The target is cystatin 14b, tandem duplicate 2, from Danio rerio.

Target sequence: MSEAKAGAWSNEAPVTLEVLKICLQVKETIQAKIPVNCDDFIPHTFRSQLVAGTNYLVKVFIAGDECAHVWIFQDLPCNGGKLTVPDVQFPKKFDDPLNLPKK

Starting minibinder sequence: SNRMEEIRREMREFGLRFFKLIVEDMPEEVLKEAKREYEKFERKLEEAKSIKELFKIFNEGLSKFMEIYQRWEAANQ

The two are predicted to dock like this:
């Protein structure tokens, strides 16, 4: 048996207002992990996975056709729903698929 | 090209969805500004003649939508 049962990752879909707000809450944290000036910050698509909390993998336009793939973890409500940003991959092309994070 | 037209269509579809998300609760006076910017965005996407232009228009347009949204949201705090 793997670790505690995790939900399946959703298919890549356009961001919802909820995901947009999550990205804006951690915008400065995300931008700090990108080694260039971020001309733009436009969350575009995402995937999510229920764990003990929720993992989000978000494609964010940063500069021109360059994107970042951002892993955001939202803790359970009983833990205050705290957001952390375990990983940011940059640069990515706009059409690079959102690949699952490696263990 | 077919790739350029595919990207234009995807940007138009995403732009509309994104616009609808951010304006849902806006009052009429703010909504008028947002609608004008959306109309400019849509027109520019239609007129673009390169993939590079499409990305420039897309990024600038959606950034403007986010700016309007954040300004309105801050005013309602």
């Amino acid at each position: 048996m793997s670790e505690a049962k995790a939900g399946a990752w959703s298919n890549e879909a356009p961001v919802t207002l909820e995901v947009l707000k999550i990205c804006l809450q951690v915008k400065e944290t995300i931008q700090a992990k990108i080694p260039v000036n971020c001309d733009d910050f436009i969350p575009h698509t995402f995937r999510s996975q229920l764990v003990a909390g929720t993992n989000y993998l978000v494609k964010v336009f940063i500069a021109g056709d360059e994107c970042a793939h951002v892993w955001i973890f939202q803790d359970l409500p009983c833990n205050g729903g705290k957001l952390t940003v375990p990983d940011v991959q940059f640069p990515k092309k706009f059409d690079d698929p959102l690949n699952l994070p490696k263990k | 090209s077919n790739r350029m037209e595919e990207i234009r269509r995807e940007m138009r579809e995403f732009g509309l969805r994104f616009f609808k998300l951010i304006v849902e609760d806006m009052p009429e006076e703010v909504l008028k500004e947002a609608k004008r910017e959306y109309e400019k965005f849509e027109r520019k996407l239609e007129e673009a003649k390169s993939i590079k232009e499409l990305f420039k228009i897309f990024n600038e347009g959606l950034s403007k939508f986010m700016e309007i949204y954040q300004r309105w949201e801050a005013a309602n705090q």

All structures and binding effects described here are computed, and none has been measured.

## Mutant 1: L21Y/F58Y

In the binder's first helix, Leu21 rests against the target's Thr16 and Leu17, while in its third helix, Phe58 meets the target's Phe61. With L21Y/F58Y in place, predicted binding falls. The mutant cannot be positioned reliably on the target. Both replacements bring a hydroxyl into a largely nonpolar contact, which may be costly, but their effects cannot be separated. The starting sequence remains the working design.

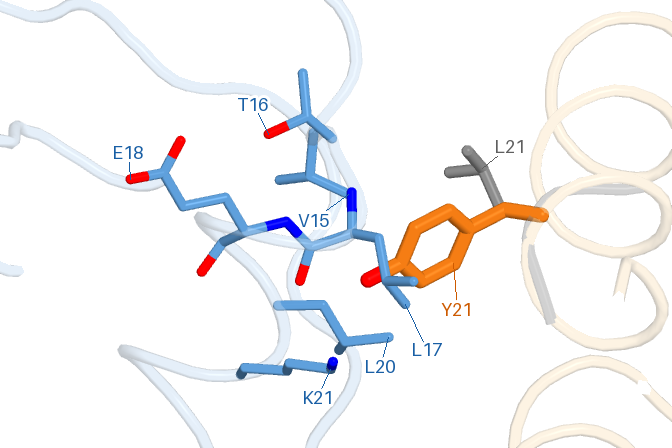
L21Y near target Thr16 and Leu17, with the mutant laid onto the earlier design's pose and, as in all close-ups, the old side chain gray, the new one orange and target residues blue. In every panel, a dashed line is a polar contact in that particular model; the description keeps to bonds found in a majority of the models.

## Mutant 2: M66E/Y69E

On the binder's third helix, Met66 lies against the target's Leu20, Ile42 and Pro43, and Tyr69 against its Leu17. The M66E/Y69E mutant is set against the working design, and its predicted binding is far inferior. No dependable bound arrangement emerges, and the pair is dropped. Covering charged groups with a hydrophobic surface strips them of water, a likely penalty for either glutamate.

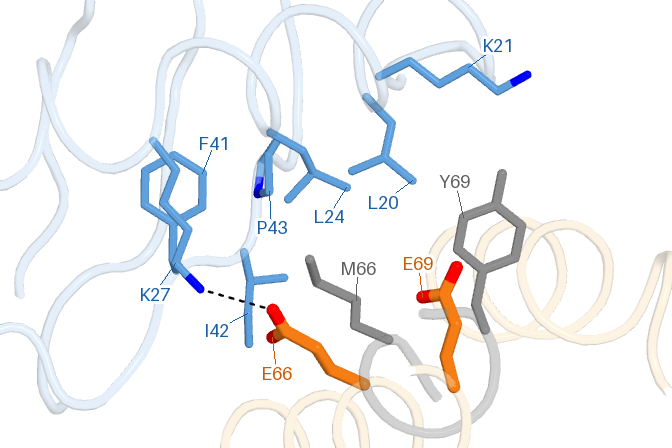
M66E/Y69E near target Leu20, Lys21, Ile42 and Pro43.

## Mutant 3: F58L

This replacement changes only the binder's Phe58, a partner of target Phe61. If F58L is introduced, binding is expected to weaken. Leucine still reaches Phe61, but the binder's Met66 loses Ile42 and Pro43 of the target. The smaller side chain may seat the helix differently, so phenylalanine stays.

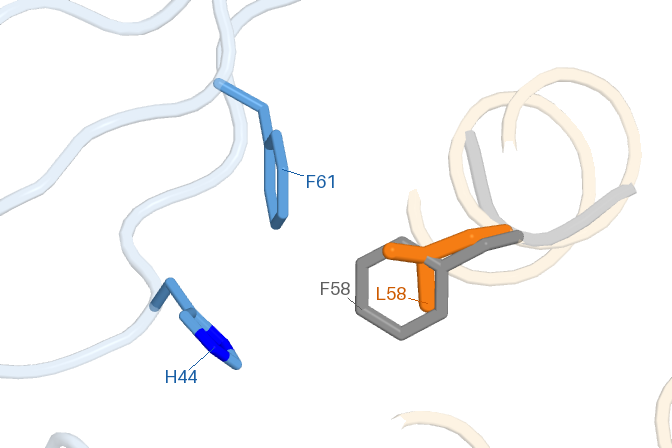
F58L beside target His44 and Phe61.

## Mutant 4: R17P/L21N

The binder's Arg17 leans on target Pro14, and Leu21, one turn along, on target Thr16 and Leu17. Swapped into the working design, R17P/L21N severely impairs modelled binding. The mutant's placement is uncertain, and it is discarded. Proline lacks the backbone NH that a helix needs, and asparagine makes a nonpolar contact polar; either could be responsible.

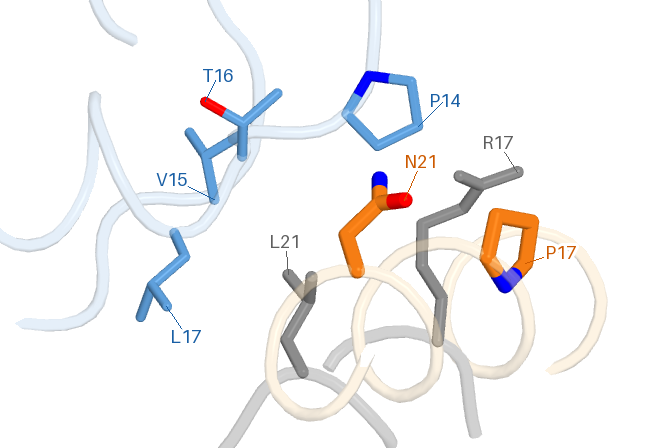
R17P/L21N alongside target Pro14 through Leu17.

## Mutant 5: N59D

Asn59, in the binder's third helix, touches the target's Asp40 and hydrogen-bonds to its Gly64 backbone. Compared with the working design, the binder carrying N59D shows a large predicted loss of affinity. No convincing complex is obtained, and asparagine is retained. Aspartate has nearly the same shape, so chemistry is the likely cause: it lacks the amide's hydrogen-bond donor and puts a negative charge beside Asp40.

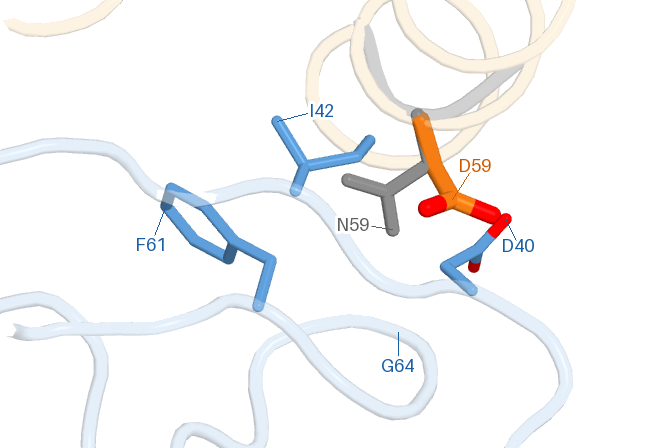
N59D near target Asp40 and Gly64, with the mutant laid onto the earlier design's pose.

## Mutant 6: F14Y

Phe14, in the binder's first helix, sits against His44 on a target strand. With F14Y in place, computed binding drops. The bound position becomes unclear, and the replacement is rejected. The only addition is a hydroxyl, which may find neither room nor a partner here.

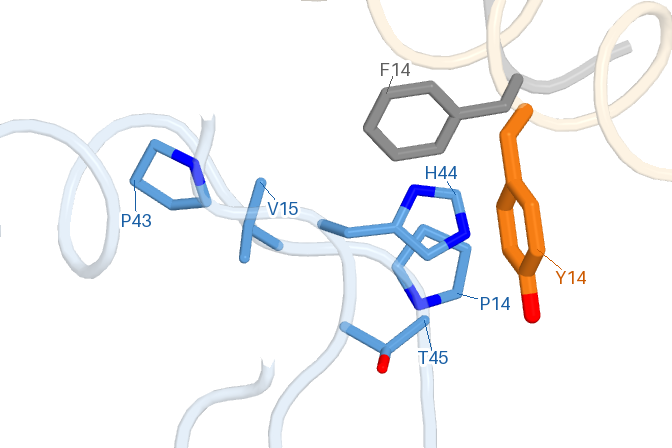
F14Y near target Pro14, Val15 and His44.

## Mutant 7: L21W

Here the binder's Leu21, which contacts target Thr16 and Leu17, is replaced on its own. Set against the working design, L21W gives inferior predicted binding. Again there is no trustworthy complex. Tryptophan may be too bulky, and the tyrosine and asparagine mutants, though each carries another change, are consistent with a preference for a compact nonpolar residue. Leucine stays.

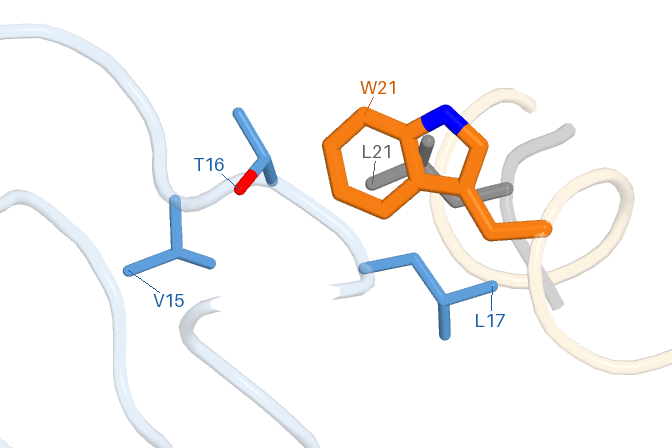
L21W beside target Val15, Thr16 and Leu17.

## Mutant 8: E73A

Glu73, late in the binder's third helix, only grazes target Lys21. If E73A is introduced, binding is expected to stay about the same. Alanine makes no lasting contact with the target, while the binder's Phe18 picks up target Val15. The opposite charges of glutamate and lysine apparently contribute little at this distance. The working design is unchanged.

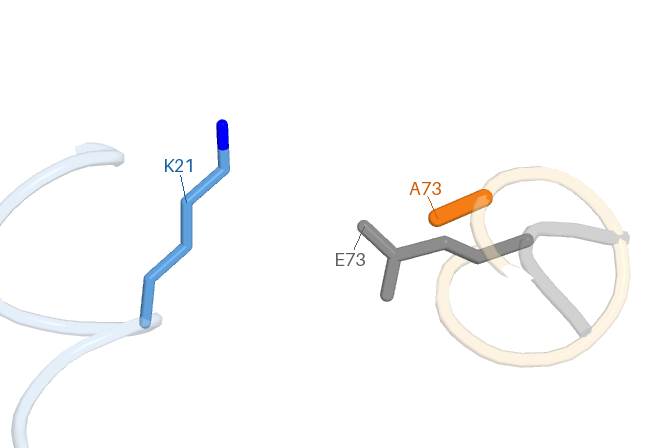
E73A near target Lys21.

## Mutant 9: I7Q

Ile7, early in the binder's first helix, rests on Phe94 in a target loop. Swapped into the working design, I7Q does not appreciably alter predicted binding. Glutamine merely brushes Phe94, and the binder's Met66 loses target Ile42 and Pro43. The Ile7 contact seems dispensable. Since the same Met66 contacts vanish with F58L, their loss alone probably does not explain that earlier decline. I7Q is not carried forward.

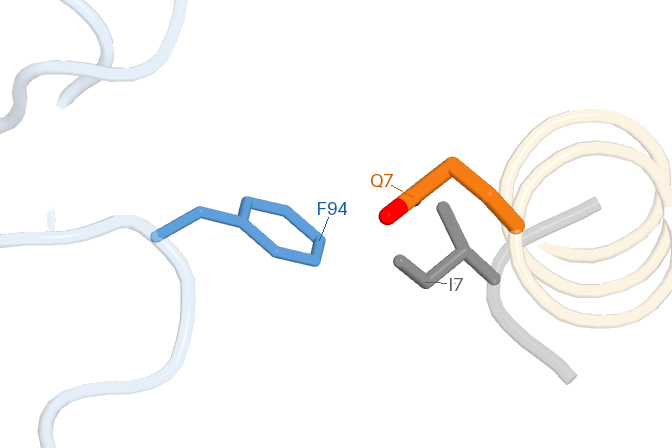
I7Q beside target Phe94.

## Mutant 10: F55D

Phe55, in the binder's third helix, touches the target's Phe61, Gly64, Asp65 and Phe94. Relative to the working design, the F55D binder shows a loss of modelled affinity. It has no well-defined position on the target and is set aside. Aspartate probably suffers both from lacking a broad nonpolar ring and from bringing its charge close to Asp65.

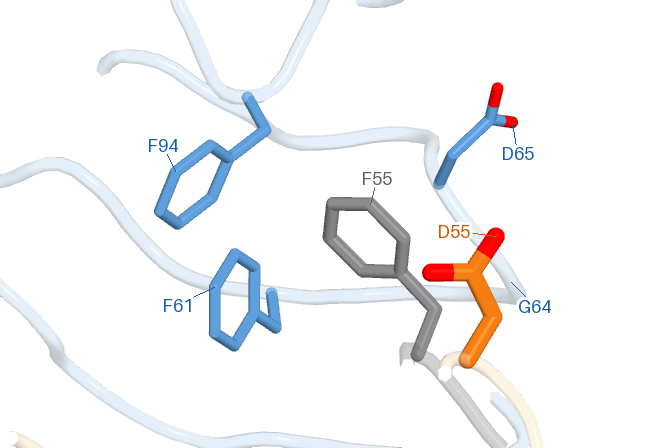
F55D among target Phe61, Gly64, Asp65 and Phe94.

## Mutant 11: M11F

Met11, in the binder's first helix, has no persistent contact with the target. With M11F in place, predicted binding rises. The new ring lies against the target's Phe61 and Phe94, both also touched by the binder's Phe55. A rigid aromatic side chain seems to cover hydrophobic surface that the flexible methionine leaves unused. This mutant becomes the working design.

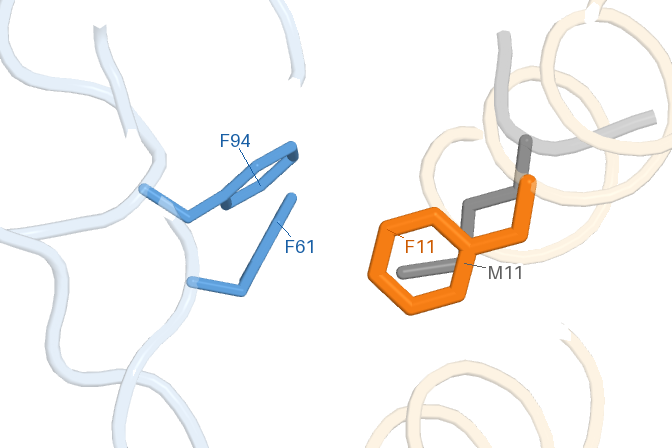
M11F beside target Phe61 and Phe94.

## Mutant 12: M66Y

The binder's Met66 now contacts target Ile42 and Pro43. When M66Y is compared with the working design, its computed binding is inferior. Yet tyrosine keeps both contacts, reaches target Leu20 and hydrogen-bonds to the Pro43 backbone. These contacts do not explain the decline, though the large ring may fit awkwardly. The replacement is dropped.

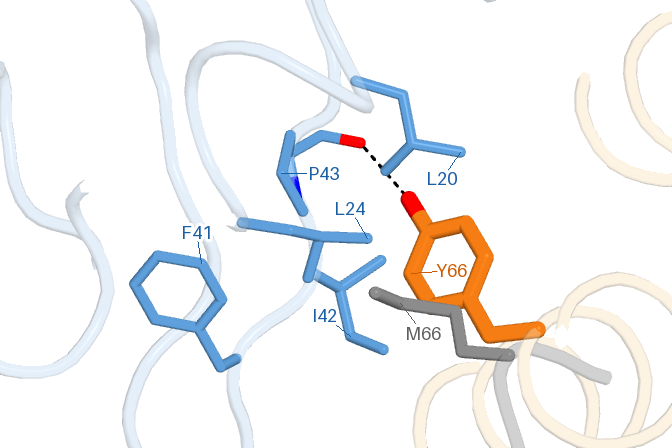
M66Y near target Leu20, Ile42 and Pro43.

## Mutant 13: N59F

In the working design, the binder's Asn59 touches target Asp40 and Ile42 and hydrogen-bonds to both Asp40 and the Gly64 backbone. If N59F is introduced, binding is predicted to weaken greatly. The ring meets target Ile42 and Phe61 but forms neither hydrogen bond. Elsewhere, binder Phe14 and Phe58 gain target Pro14 and His44, respectively, while binder Phe55 loses Phe61 and Met66 loses Ile42 and Pro43. As with aspartate, the missing amide is a likely cause, and asparagine stays.

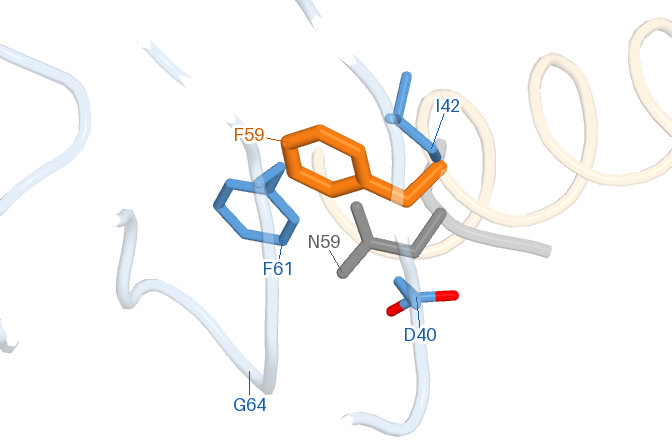
N59F among target Asp40, Ile42, Phe61 and Gly64.

## Mutant 14: M66I

This replacement returns to the binder's Met66 and its contacts with target Ile42 and Pro43. Swapped into the working design, M66I strongly boosts predicted binding. Isoleucine keeps Ile42 and trades Pro43 for Leu24 on the target's helix, while the binder's Phe14 gains target Pro14. A compact, branched hydrocarbon plausibly fits between helix and strand better than a long chain, a large ring or a charge. M66I joins M11F in the working design.

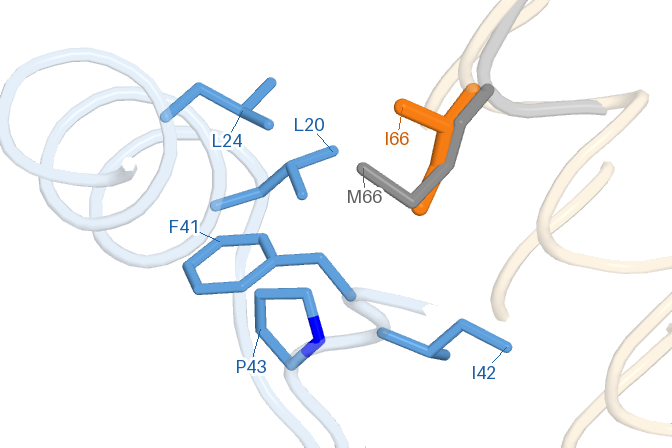
M66I near target Leu20, Leu24, Ile42 and Pro43.

## Mutant 15: F55H

The binder's Phe55 still touches target Phe61, Gly64, Asp65 and Phe94. Compared with the working design, the binder carrying F55H shows a predicted loss of affinity. Histidine loses Phe61 while keeping the other partners. Taken with F55D, this suggests that the site needs a large nonpolar ring, so phenylalanine is retained.

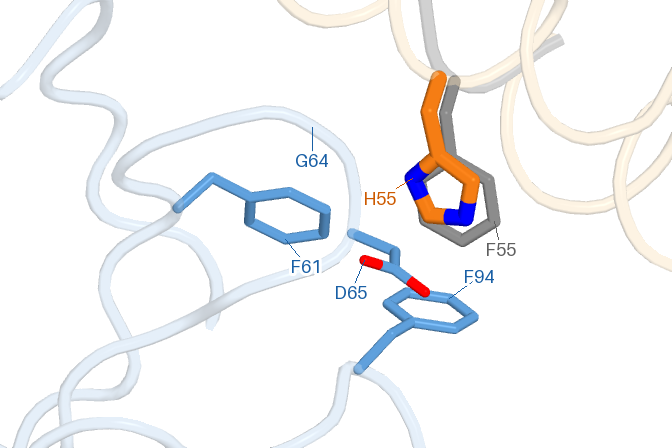
F55H among target Phe61, Gly64, Asp65 and Phe94.

## Mutant 16: R17H/M26F

The binder's Arg17 rests on target Pro14, whereas Met26, in a binder loop, makes no sustained contact with the target. With R17H/M26F in place, modelled binding rises. His17 keeps Pro14 and adds a hydrogen bond to the target's Val15 backbone, and the binder's Phe14 also reaches Val15. Phe26 has no regular target partner. The new bond is a plausible explanation, but Phe26 could act through the binder's own fold, so neither replacement can take the credit alone. Both enter the working design.

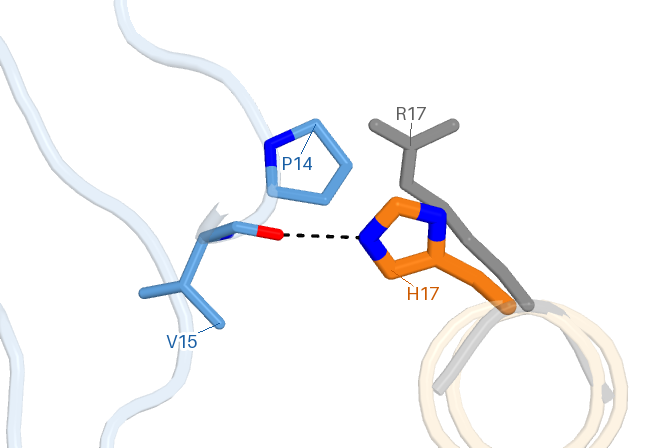
R17H beside target Pro14 and Val15.

## Mutant 17: N59S/Y69T

The binder's Asn59 touches target Asp40 and Ile42 and bonds to the Gly64 backbone, while its Tyr69 covers target Leu17. Set against the working design, N59S/Y69T gives far inferior predicted binding. Ser59 hydrogen-bonds to Asp40 but no longer reaches Gly64, Thr69 loses steady contact with the target, and the binder's Ser63 gives up its bond to Asp40. New contacts, from binder Glu10 to target Phe94 and from binder Asp25 and Phe26 to target Leu17, evidently do not compensate. Either shortened side chain could be at fault, and the pair is rejected.

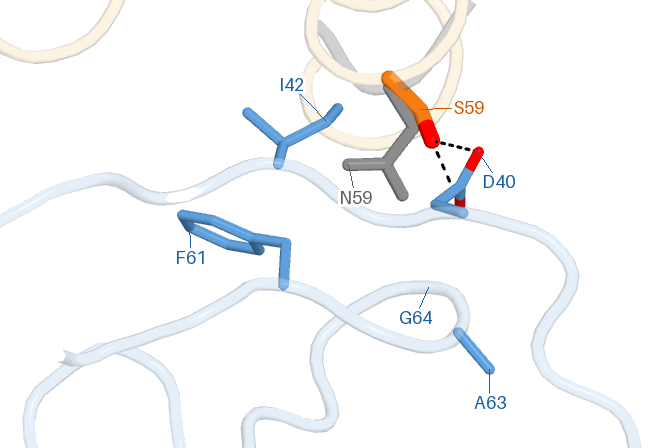
N59S near target Asp40, Ile42 and Gly64.

## The resulting design

The best design overall carries M11F/R17H/M26F/M66I. It is predicted to bind far better than the starting sequence, and its interface is modelled with confidence.

Final sequence: SNRMEEIRREFREFGLHFFKLIVEDFPEEVLKEAKREYEKFERKLEEAKSIKELFKIFNEGLSKFIEIYQRWEAANQ

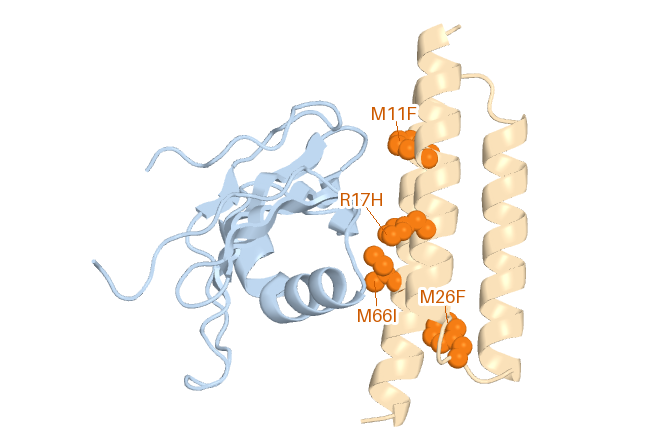
The final complex, with the target pale blue, the binder pale orange and side chains that differ from the start shown as orange spheres.

## What this target wants

The predictions favor a mostly hydrophobic face on the binder's first and third helices. Phenylalanines at binder positions 11, 55 and 58 gather around target Phe61, with Phe55 also covering Phe94. Binder Phe14 spans target Pro14, Val15 and His44, and Leu21 suits the site by target Thr16. At binder position 66, compact isoleucine is favored against target Leu24 and Ile42. Binder Phe18, Leu62 and Tyr69 complete this face, although none is tested alone.

Among polar residues, the predictions favor keeping binder Asn59, whose amide bonds to the target's Gly64 backbone. Binder His17, introduced together with Phe26, bonds to the target's Val15 backbone. The binder's Ser63 hydrogen bond to target Asp40 and its Arg3 salt bridge to target Asp95 persist but are untested, while binder positions 7 and 73 each tolerate the replacement tried.

The predictions disfavor acidic residues beside the target's aspartates or on its hydrophobic surface, larger rings at binder positions 14, 21 and 66, smaller side chains at 55 and 58, and probably proline within the first helix. An added contact appears to help only when the side chain also fits its site and preserves the key hydrogen bonds.